Researcher: What surface of the target does the binder cover? The target is a TerB family tellurite resistance protein from Gemmata, perhaps one domain of it.
Target sequence: MSELNDTTTLEAAVSSLRELKSQILSEGHDLHICDVDVALIREHLADGRLDSDDLLALTELRSEARSSCAAFDELFFPAFKKYLLADGTISHHEQFLLLRMLYSGGGVDDAERRFLVELRNEVPVLTPEFDDLCQLALSTG
Binder starting sequence: SAIDRLMRVQFNLFRVIFSIRRLRSAYPGVPDEFRRLMREAERVIRSGGSEEEVEKLREELESFLETLKNLLEAFREVGREEEAEELERALQ

In silico complex, binder last:
Amino acid sequence: MSELNDTTTLEAAVSSLRELKSQILSEGHDLHICDVDVALIREHLADGRLDSDDLLALTELRSEARSSCAAFDELFFPAFKKYLLADGTISHHEQFLLLRMLYSGGGVDDAERRFLVELRNEVPVLTPEFDDLCQLALSTG
Amino acid sequence: SAIDRLMRVQFNLFRVIFSIRRLRSAYPGVPDEFRRLMREAERVIRSGGSEEEVEKLREELESFLETLKNLLEAFREVGREEEAEELERALQ
Repeated sequence: MSELNDTTTLEAAVSSLRELKSQILSEGHDLHICDVDVALIREHLADGRLDSDDLLALTELRSEARSSCAAFDELFFPAFKKYLLADGTISHHEQFLLLRMLYSGGGVDDAERRFLVELRNEVPVLTPEFDDLCQLALSTG
Repeated sequence: SAIDRLMRVQFNLFRVIFSIRRLRSAYPGVPDEFRRLMREAERVIRSGGSEEEVEKLREELESFLETLKNLLEAFREVGREEEAEELERALQ
């Protein structure tokens, strides 16, 4: 039985993270990120197509949703960290992705603070610019 | 029109970024992203883009501005007065 490997169903389920964001945030939706949404995001990320536009879409989704299942943060923060650590230092572009994640939706929350502590401990090179960002974000809230 | 709305946000952002020297020095990712967004906006305005592409770019510019507004509040909270005052003046 091979019904579970229907590529047409998989392709339709993970066509675009920005499209998924639009569906979840559409008028008439409860603005909740559910386990099914997380599964679709995981399928997209598993094919190795993660880029900065994907991270921005996920960041916007996180900041604009009213609520989310626990699995979403369990997906989001490790994916973000993996992207940021790929080159060994936080580039200027990645610094802005962080600023946007931390501040586009208001202020820094506890999950974001925990993420920053982990990221700071794991970066091979702690640049002054990234250290300043961490000091700002960890001192607020 | 969508293009008109994009150009208004682009103009506002251009004015703001020119005025925030301290922020640009502290967080070089800010001016670097500004330059990327301006290049994208200029391309779309000059060559035309789908309504979807224009709207996506306008939203990115607005999110950039919102990030700066929230950074202002962060600077105030931690007492970084010079950065806060500079950014407040730029944002009006």

Modeller: Mostly two helical stretches. One runs from target H92 to Y103 and continues into the loop S104 to G106; the other runs from target E129 to S139. Greasy and aromatic residues (F96, L99, Y103, L133, L136) sit among charged ones (R100, E129, D132), with R18 and L56 nearby. The binder meets them with a loop around Y27 and its helices 3 and 4. All poses, gains, losses and ties discussed here are computer estimates, not measurements, and whether any candidate really binds is unknown.

Researcher: Take the first candidate: P28N, T67I, L72A and E77D. How does it compare with the starting design?

Modeller: It is predicted to score above it, so all four changes carry forward. On helix 4, T67 touches target L99, while I67 reaches F96, R100 and Y103. A larger, greasier side chain plausibly suits that patch. N28, at the start of helix 3, keeps P28's contact with target H92 but loses E129. D77 gives up E77's contacts with T140 and the backbone of G141, and position 72 has no steady contact either way. The four arrive together, so none earns the credit alone.

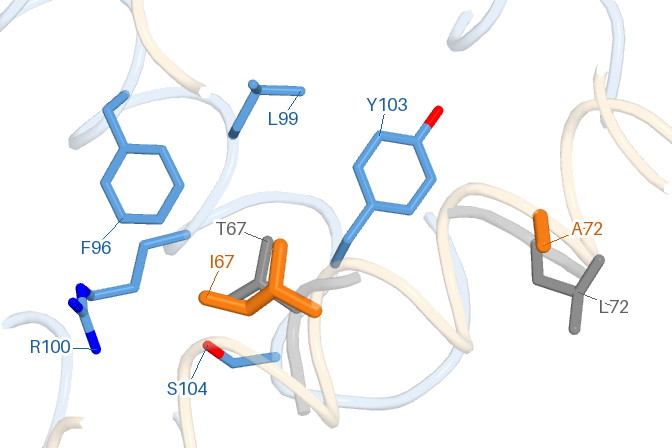
Close-up of T67I and L72A on the binder, old side chains gray and new ones orange, with target F96, L99, R100, Y103 and S104 in blue. Each close-up shows one of several predicted models, with close polar atoms joined by dashes; the description keeps to bonds found in a majority of the models.

Researcher: Next, E60Y alone, on helix 4.

Modeller: This change is expected to hurt, so E60 stays. E60 has no steady partner in the working design, whereas Y60 touches target L56 and R100. Yet contacts vanish elsewhere: binder A26 with E129, N28 with H92, and V30 with F96. The bulky aromatic ring may cost more across the interface than it gains locally.

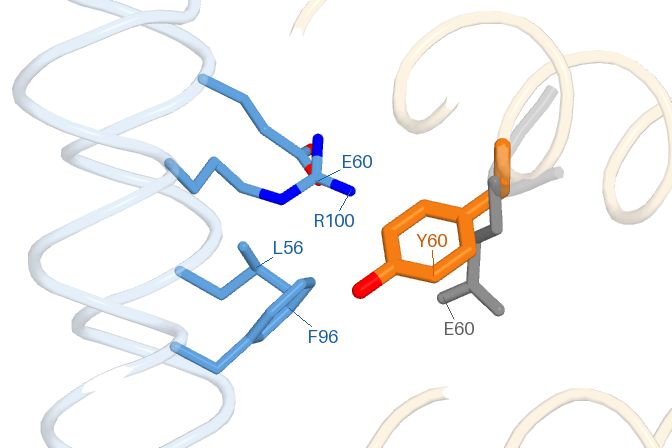
Close-up of E60Y on the binder, with target L56, E60, F96 and R100.

Researcher: What about Y27F, K56Q, E60K and F75M together?

Modeller: The candidate is predicted to score far below the working design, and none of it is kept. Y27, in the loop before helix 3, lies against target L99 and L136 and hydrogen-bonds to D132. Phenylalanine has no hydroxyl, so that bond is probably lost. F75 sits against target L136, and K56 is near R18, a like charge. The model doesn't settle on a placement for the new side chains, so the blame can't be divided.

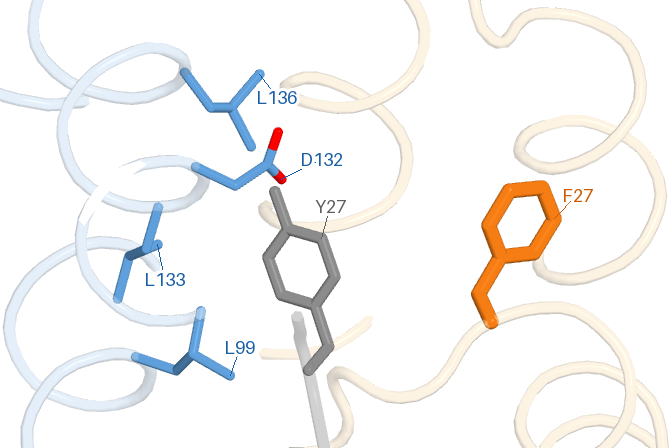
Close-up of Y27F on the binder, the variant laid onto the earlier design's pose, with target L99, D132, L133 and L136.

Researcher: And N28M, K56R, E73T and F75L?

Modeller: This one is expected to help, and all four changes join the working design. M28 still meets target H92, now with a greasier side chain, and L75 still meets L136. R56 and T73 have no steady contact. The binder also loses R24's salt bridge with target D132 and A26's contacts with E129 and D132, so the contacts don't explain the gain, and the changes can't be ranked.

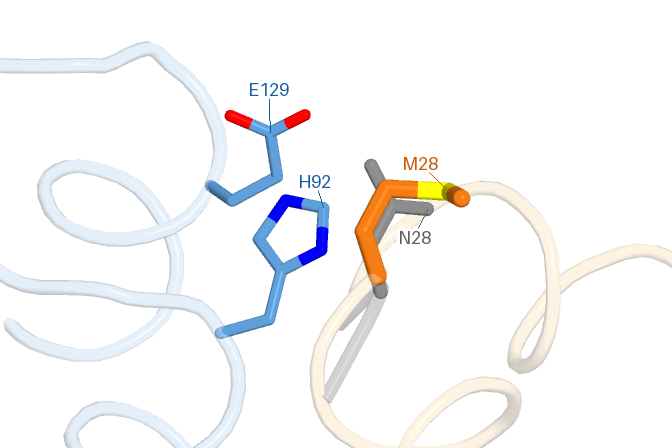
Close-up of N28M on the binder, with target H92 and E129.

Researcher: Now E33D, E60D, I67R and A74M.

Modeller: Scores fall far below the working design, by prediction, and it stays as it was. I67 sits among target F96, L99, R100 and Y103. Arginine there would put a positive charge beside R100, a likely problem. E33, on helix 3, touches F96 and pairs with R100, while A74 fits against Y103 and L136. No trustworthy placement emerges for the replacements, so the share of each is unknown.

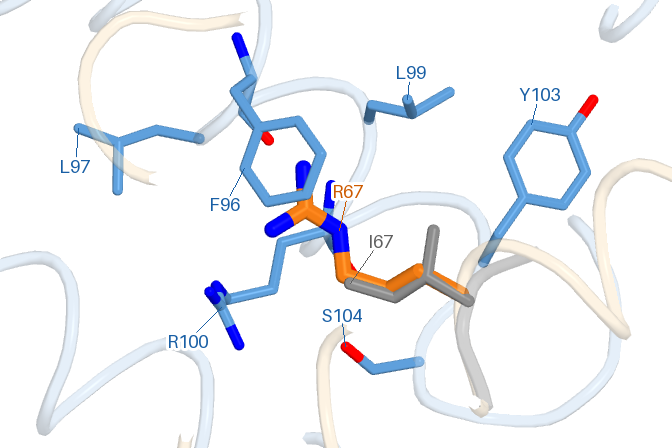
Close-up of I67R on the binder, the variant laid onto the earlier design's pose, with target F96, L97, L99, R100, Y103 and S104.

Researcher: G29M, by itself?

Modeller: It is expected to hurt badly, and G29 remains. This helix 3 glycine lightly brushes target H92, Q95 and F96; M29 holds no steady contact. Neighbours lose theirs too: M28 and D32 with H92, and E33's salt bridge with R100. Glycine is the smallest residue, so the likeliest reading is that there is no room here for a long side chain.

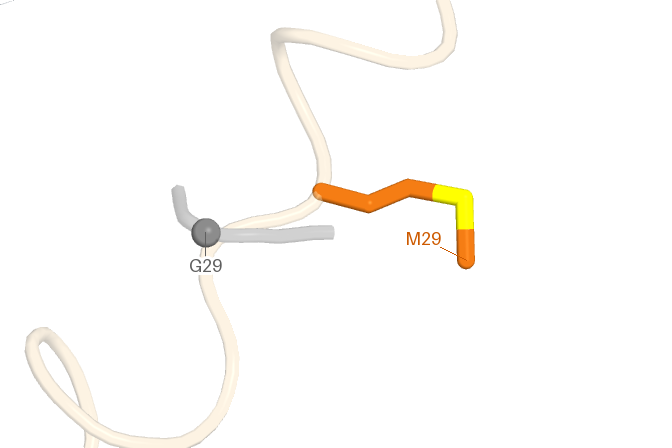
Close-up of G29M on the binder, the old binder laid onto the new pose, with no target residue near enough to be drawn.

Researcher: Then E33D, also alone.

Modeller: The predicted score drops far below the working design, so E33 stays. E33 touches target F96 and forms a salt bridge with R100; D33 does neither steadily. The charge is unchanged but the side chain is shorter, so reach is the probable issue. M28 and D32 also lose contacts with H92, and V30 loses F96.

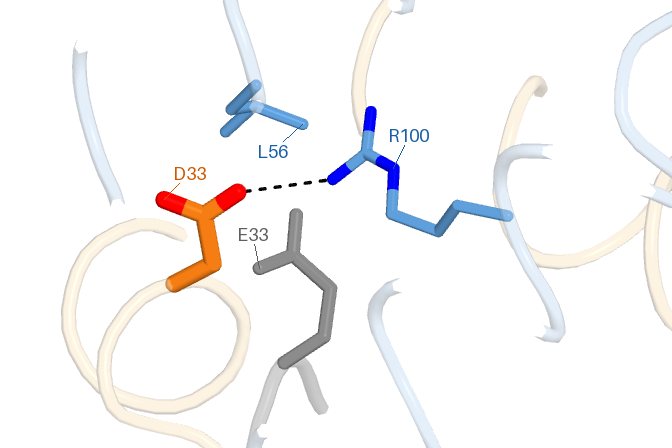
Close-up of E33D on the binder, the old binder laid onto the new pose, with target L56 and R100.

Researcher: How does M28I, V30T, F64M and R80N fare?

Modeller: It is predicted to land far below the working design, and nothing is carried forward. I28 leaves target H92 for L99, and T30 leaves F96 for H92. M64 keeps F64's contact with F96 and adds R100. N80 loses R80's salt bridge with D132, as expected when a charged side chain becomes neutral. Y27 and D32 lose hydrogen bonds, to D132 and H92. The binder has shifted broadly, so no one change can be singled out.

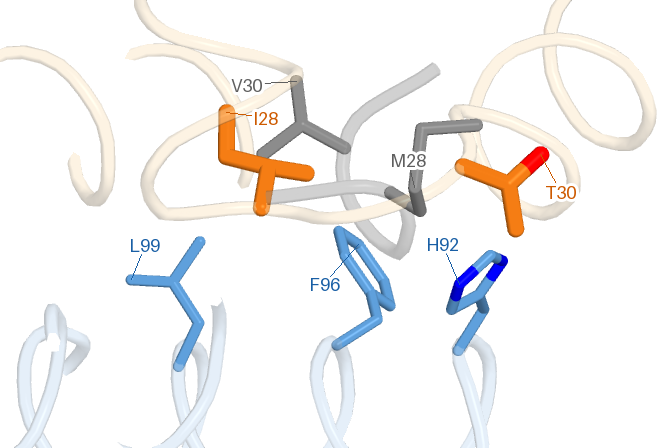
Close-up of M28I and V30T on the binder, the old binder laid onto the new pose, with target H92, F96 and L99.

Researcher: M28N on its own, going back to asparagine?

Modeller: That is expected to hurt, though not drastically, and M28 stays. N28 actually gains on paper: it keeps target H92 and adds contact and a hydrogen bond with E129. Y27, however, loses L133. Perhaps the greasy methionine is worth more here than an extra polar bond.

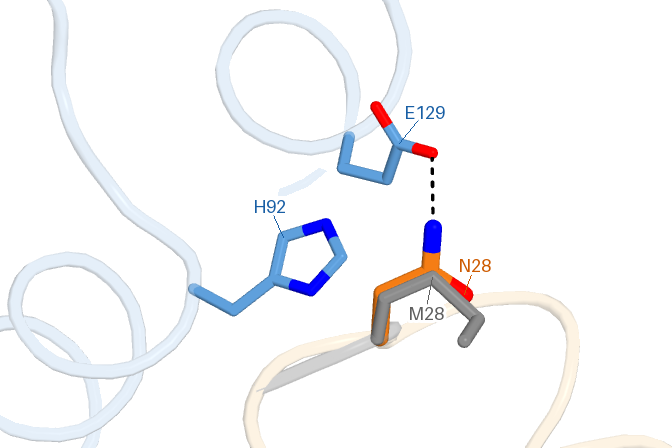
Close-up of M28N on the binder, with target H92 and E129.

Researcher: A26S, E33D, E60S and E66Y?

Modeller: Predicted scores are far below the working design, which is unchanged. E33D is already costly alone, probably for want of reach to target R100. The others replace side chains with only light contacts: A26 with E129, E60 with L56 and R100, E66 with Y103 and S104. Their effects can't be separated, because the new pose is unreliable.

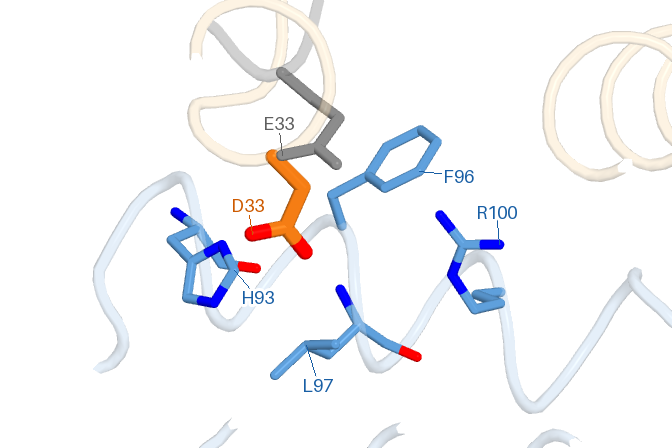
Close-up of E33D on the binder, the variant laid onto the earlier design's pose, with target H93, F96, L97 and R100.

Researcher: Y27Q, M28I, G29E and E33D?

Modeller: A large loss is expected, and the working design stands. Q27 gives up the aromatic ring that rests on target L133, and G29E puts a long side chain where glycine brushes H92, Q95 and F96. E33D hurts by itself; the other three aren't isolated here, and the model offers no dependable contacts for them.

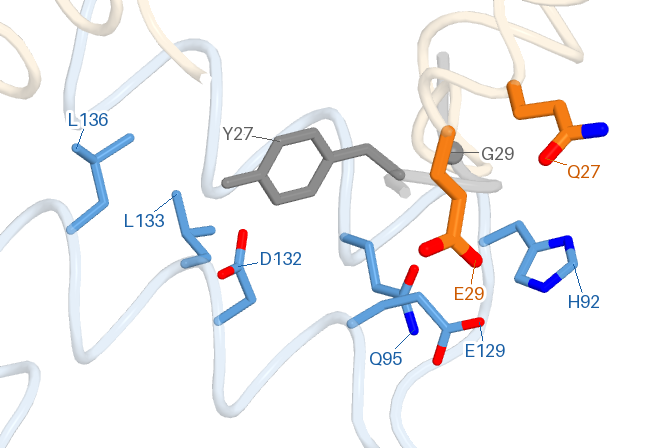
Close-up of Y27Q and G29E on the binder, the variant laid onto the earlier design's pose, with target H92, Q95, E129, D132, L133 and L136.

Researcher: Y27M, M28P, A41M and N70E?

Modeller: The candidate is predicted to score far below the working design, so all four are dropped. M27 is greasy but can't replace tyrosine's hydrogen bond to target D132. N70, on helix 4, hydrogen-bonds to the backbone of Y103 and touches G106, and E70 brings a charge there. A41 has no steady contact to lose. With the pose unresolved, the cause stays open.

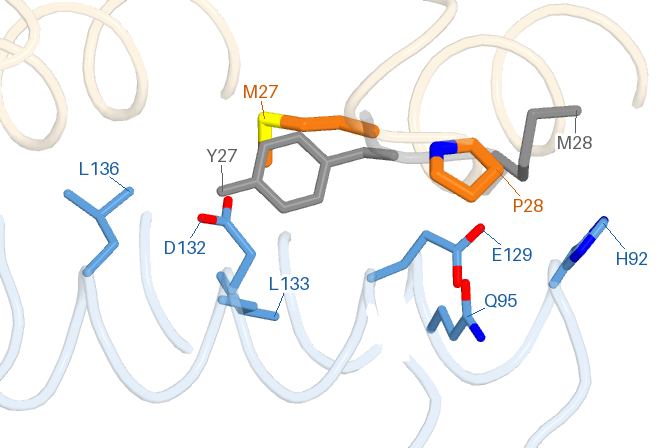
Close-up of Y27M and M28P on the binder, the variant laid onto the earlier design's pose, with target H92, Q95, E129, D132, L133 and L136.

Researcher: E33R, F64W, N70S and A74Y?

Modeller: It is expected to hurt severely, and none is adopted. E33R swaps a negative charge for a positive one facing target R100, which should repel. A74Y puts a big ring where a small alanine meets Y103 and L136. F64 rests on F96, and N70 holds Y103's backbone. Which change matters most can't be read from an unsettled pose.

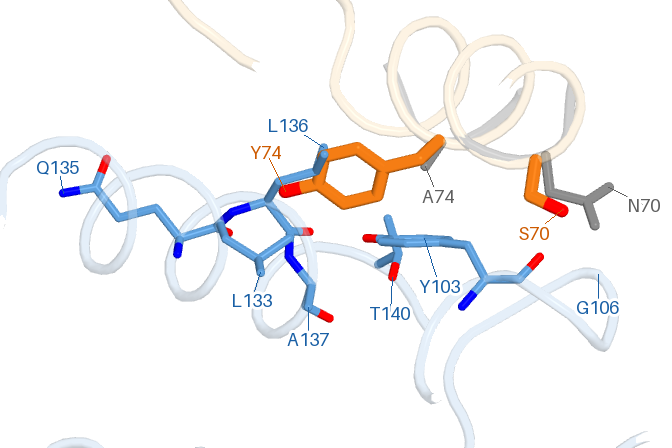
Close-up of N70S and A74Y on the binder, the variant laid onto the earlier design's pose, with target Y103, G106, L133, Q135, L136, A137 and T140.

Researcher: L75F alone, restoring the starting residue?

Modeller: It is predicted to score above the working design, and F75 carries forward. Both side chains lie against target L136, while Y27 gains contact with D132. The broader aromatic ring may cover L136 better, though the listed contacts barely differ.

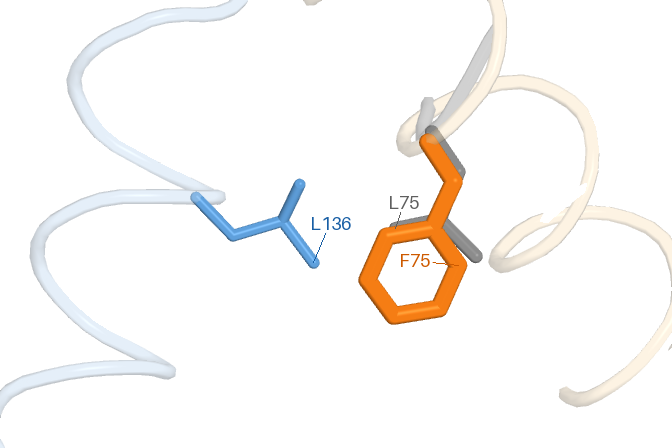
Close-up of L75F on the binder, with target L136.

Researcher: Y27E, D32F, E33D and A74T?

Modeller: Scores are predicted far below the working design, which keeps its residues. E27 would set a negative charge beside target D132, a likely clash of like charges. F32 can't make D32's hydrogen bond to H92. E33D is harmful alone; the rest can't be apportioned, since the new contacts are uncertain.

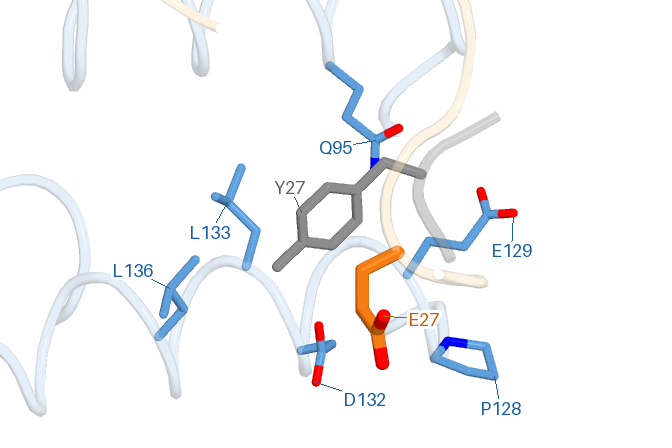
Close-up of Y27E on the binder, the variant laid onto the earlier design's pose, with target Q95, P128, E129, D132, L133 and L136.

Researcher: N70L by itself?

Modeller: This change is expected to hurt greatly, so N70 stays. L70 still touches target Y103 but loses the hydrogen bond to its backbone and the contact with G106. Leucine's side chain can't hydrogen-bond, which probably matters most. M28 also loses E129, and I67 and L71 lose Y103.

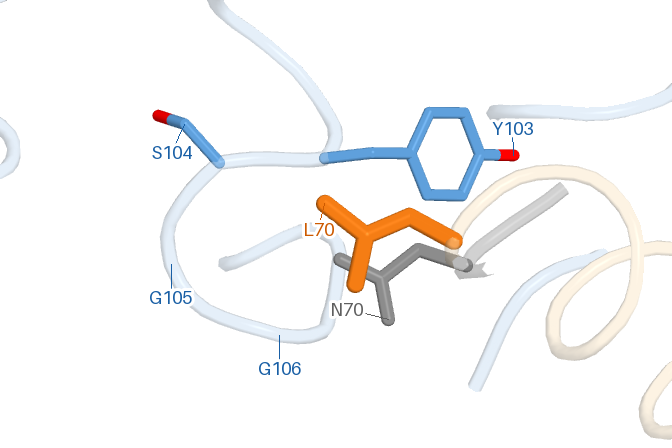
Close-up of N70L on the binder, with target Y103, S104, G105 and G106.

Researcher: A26K, F64L, A74V and F75M?

Modeller: The prediction is far below the working design, and nothing changes. F64 and F75 rest on target F96 and L136, and both lose their aromatic rings, a plausible cost. A26 and A74 grow larger near E129 and near Y103 and L136. No reliable new contacts separate the four.

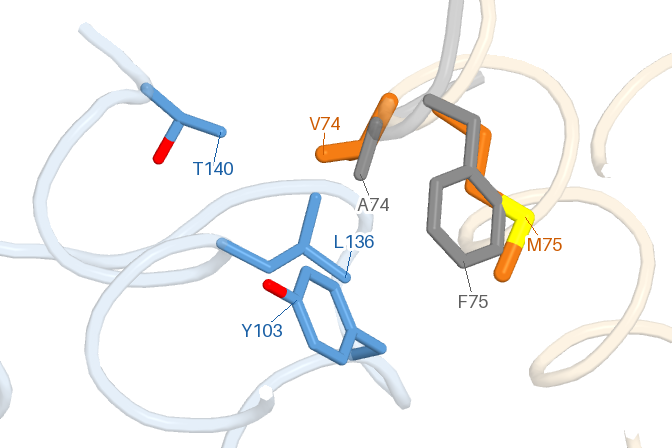
Close-up of A74V and F75M on the binder, with target Y103, L136 and T140.

Researcher: And A26R, N70D, L71I and F75I?

Modeller: It too is expected to hurt badly, and is set aside. D70 replaces a neutral side chain with a charged one at target Y103 and G106; I75 removes the ring facing L136. L71 touches L99 and Y103, and isoleucine is similarly greasy, so its part is especially unclear. The pose is too uncertain to say more.

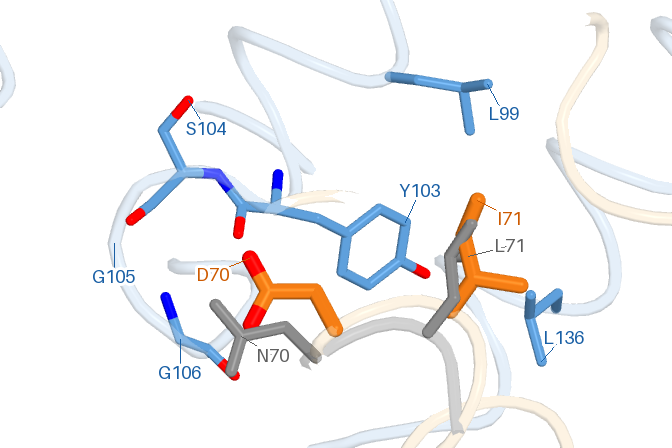
Close-up of N70D and L71I on the binder, the variant laid onto the earlier design's pose, with target L99, Y103, S104, G105, G106 and L136.

Researcher: Which candidate ends up best, and how does it differ from the start?

Modeller: The one made by L75F. It is predicted to score far above the starting design, from which it differs by P28M, K56R, T67I, L72A, E73T and E77D.
Final binder sequence: SAIDRLMRVQFNLFRVIFSIRRLRSAYMGVPDEFRRLMREAERVIRSGGSEEEVERLREELESFLEILKNLATAFRDVGREEEAEELERALQ

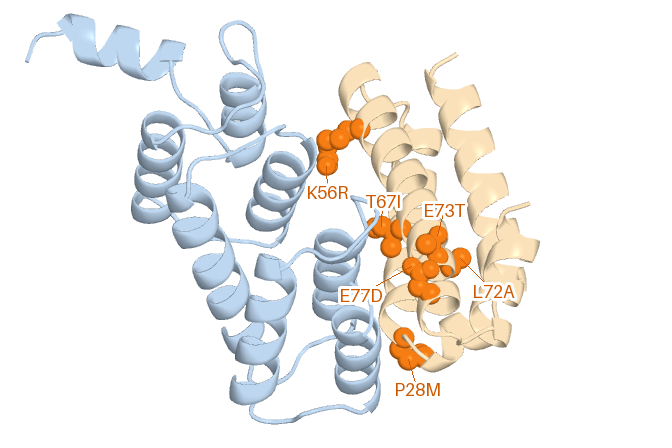
The whole final complex, target pale blue and binder pale orange, with the side chains that differ from the start as orange spheres.

Researcher: So what does this target want from a binder?

Modeller: The predictions favor a greasy core with a few exact polar contacts. The clearest lessons come from single changes. Keep N70 for the backbone of target Y103; leucine fails there. Keep E33 at full length beside F96 and R100; aspartate fails. Keep G29 bare, because methionine fails. At 28, methionine beats asparagine against H92, and at 75, phenylalanine beats leucine against L136. Leave E60 alone rather than add a tyrosine; in the final pose it pairs with R100.

Other positions carry more doubt, since their changes came in groups. I67 looks suited to the patch of F96, L99, R100 and Y103. Y27 offers both a ring and a hydrogen bond to D132, and every group replacing it scores far lower. The same holds for groups altering F64 on F96, or enlarging A74 beside Y103 and L136. R80 is worth keeping for its salt bridge with D132. Avoid positive charge facing R100, negative charge facing D132, and bulk where the binder has glycine. And don't just count contacts: E60Y and M28N both gain some locally, yet are predicted to be worse.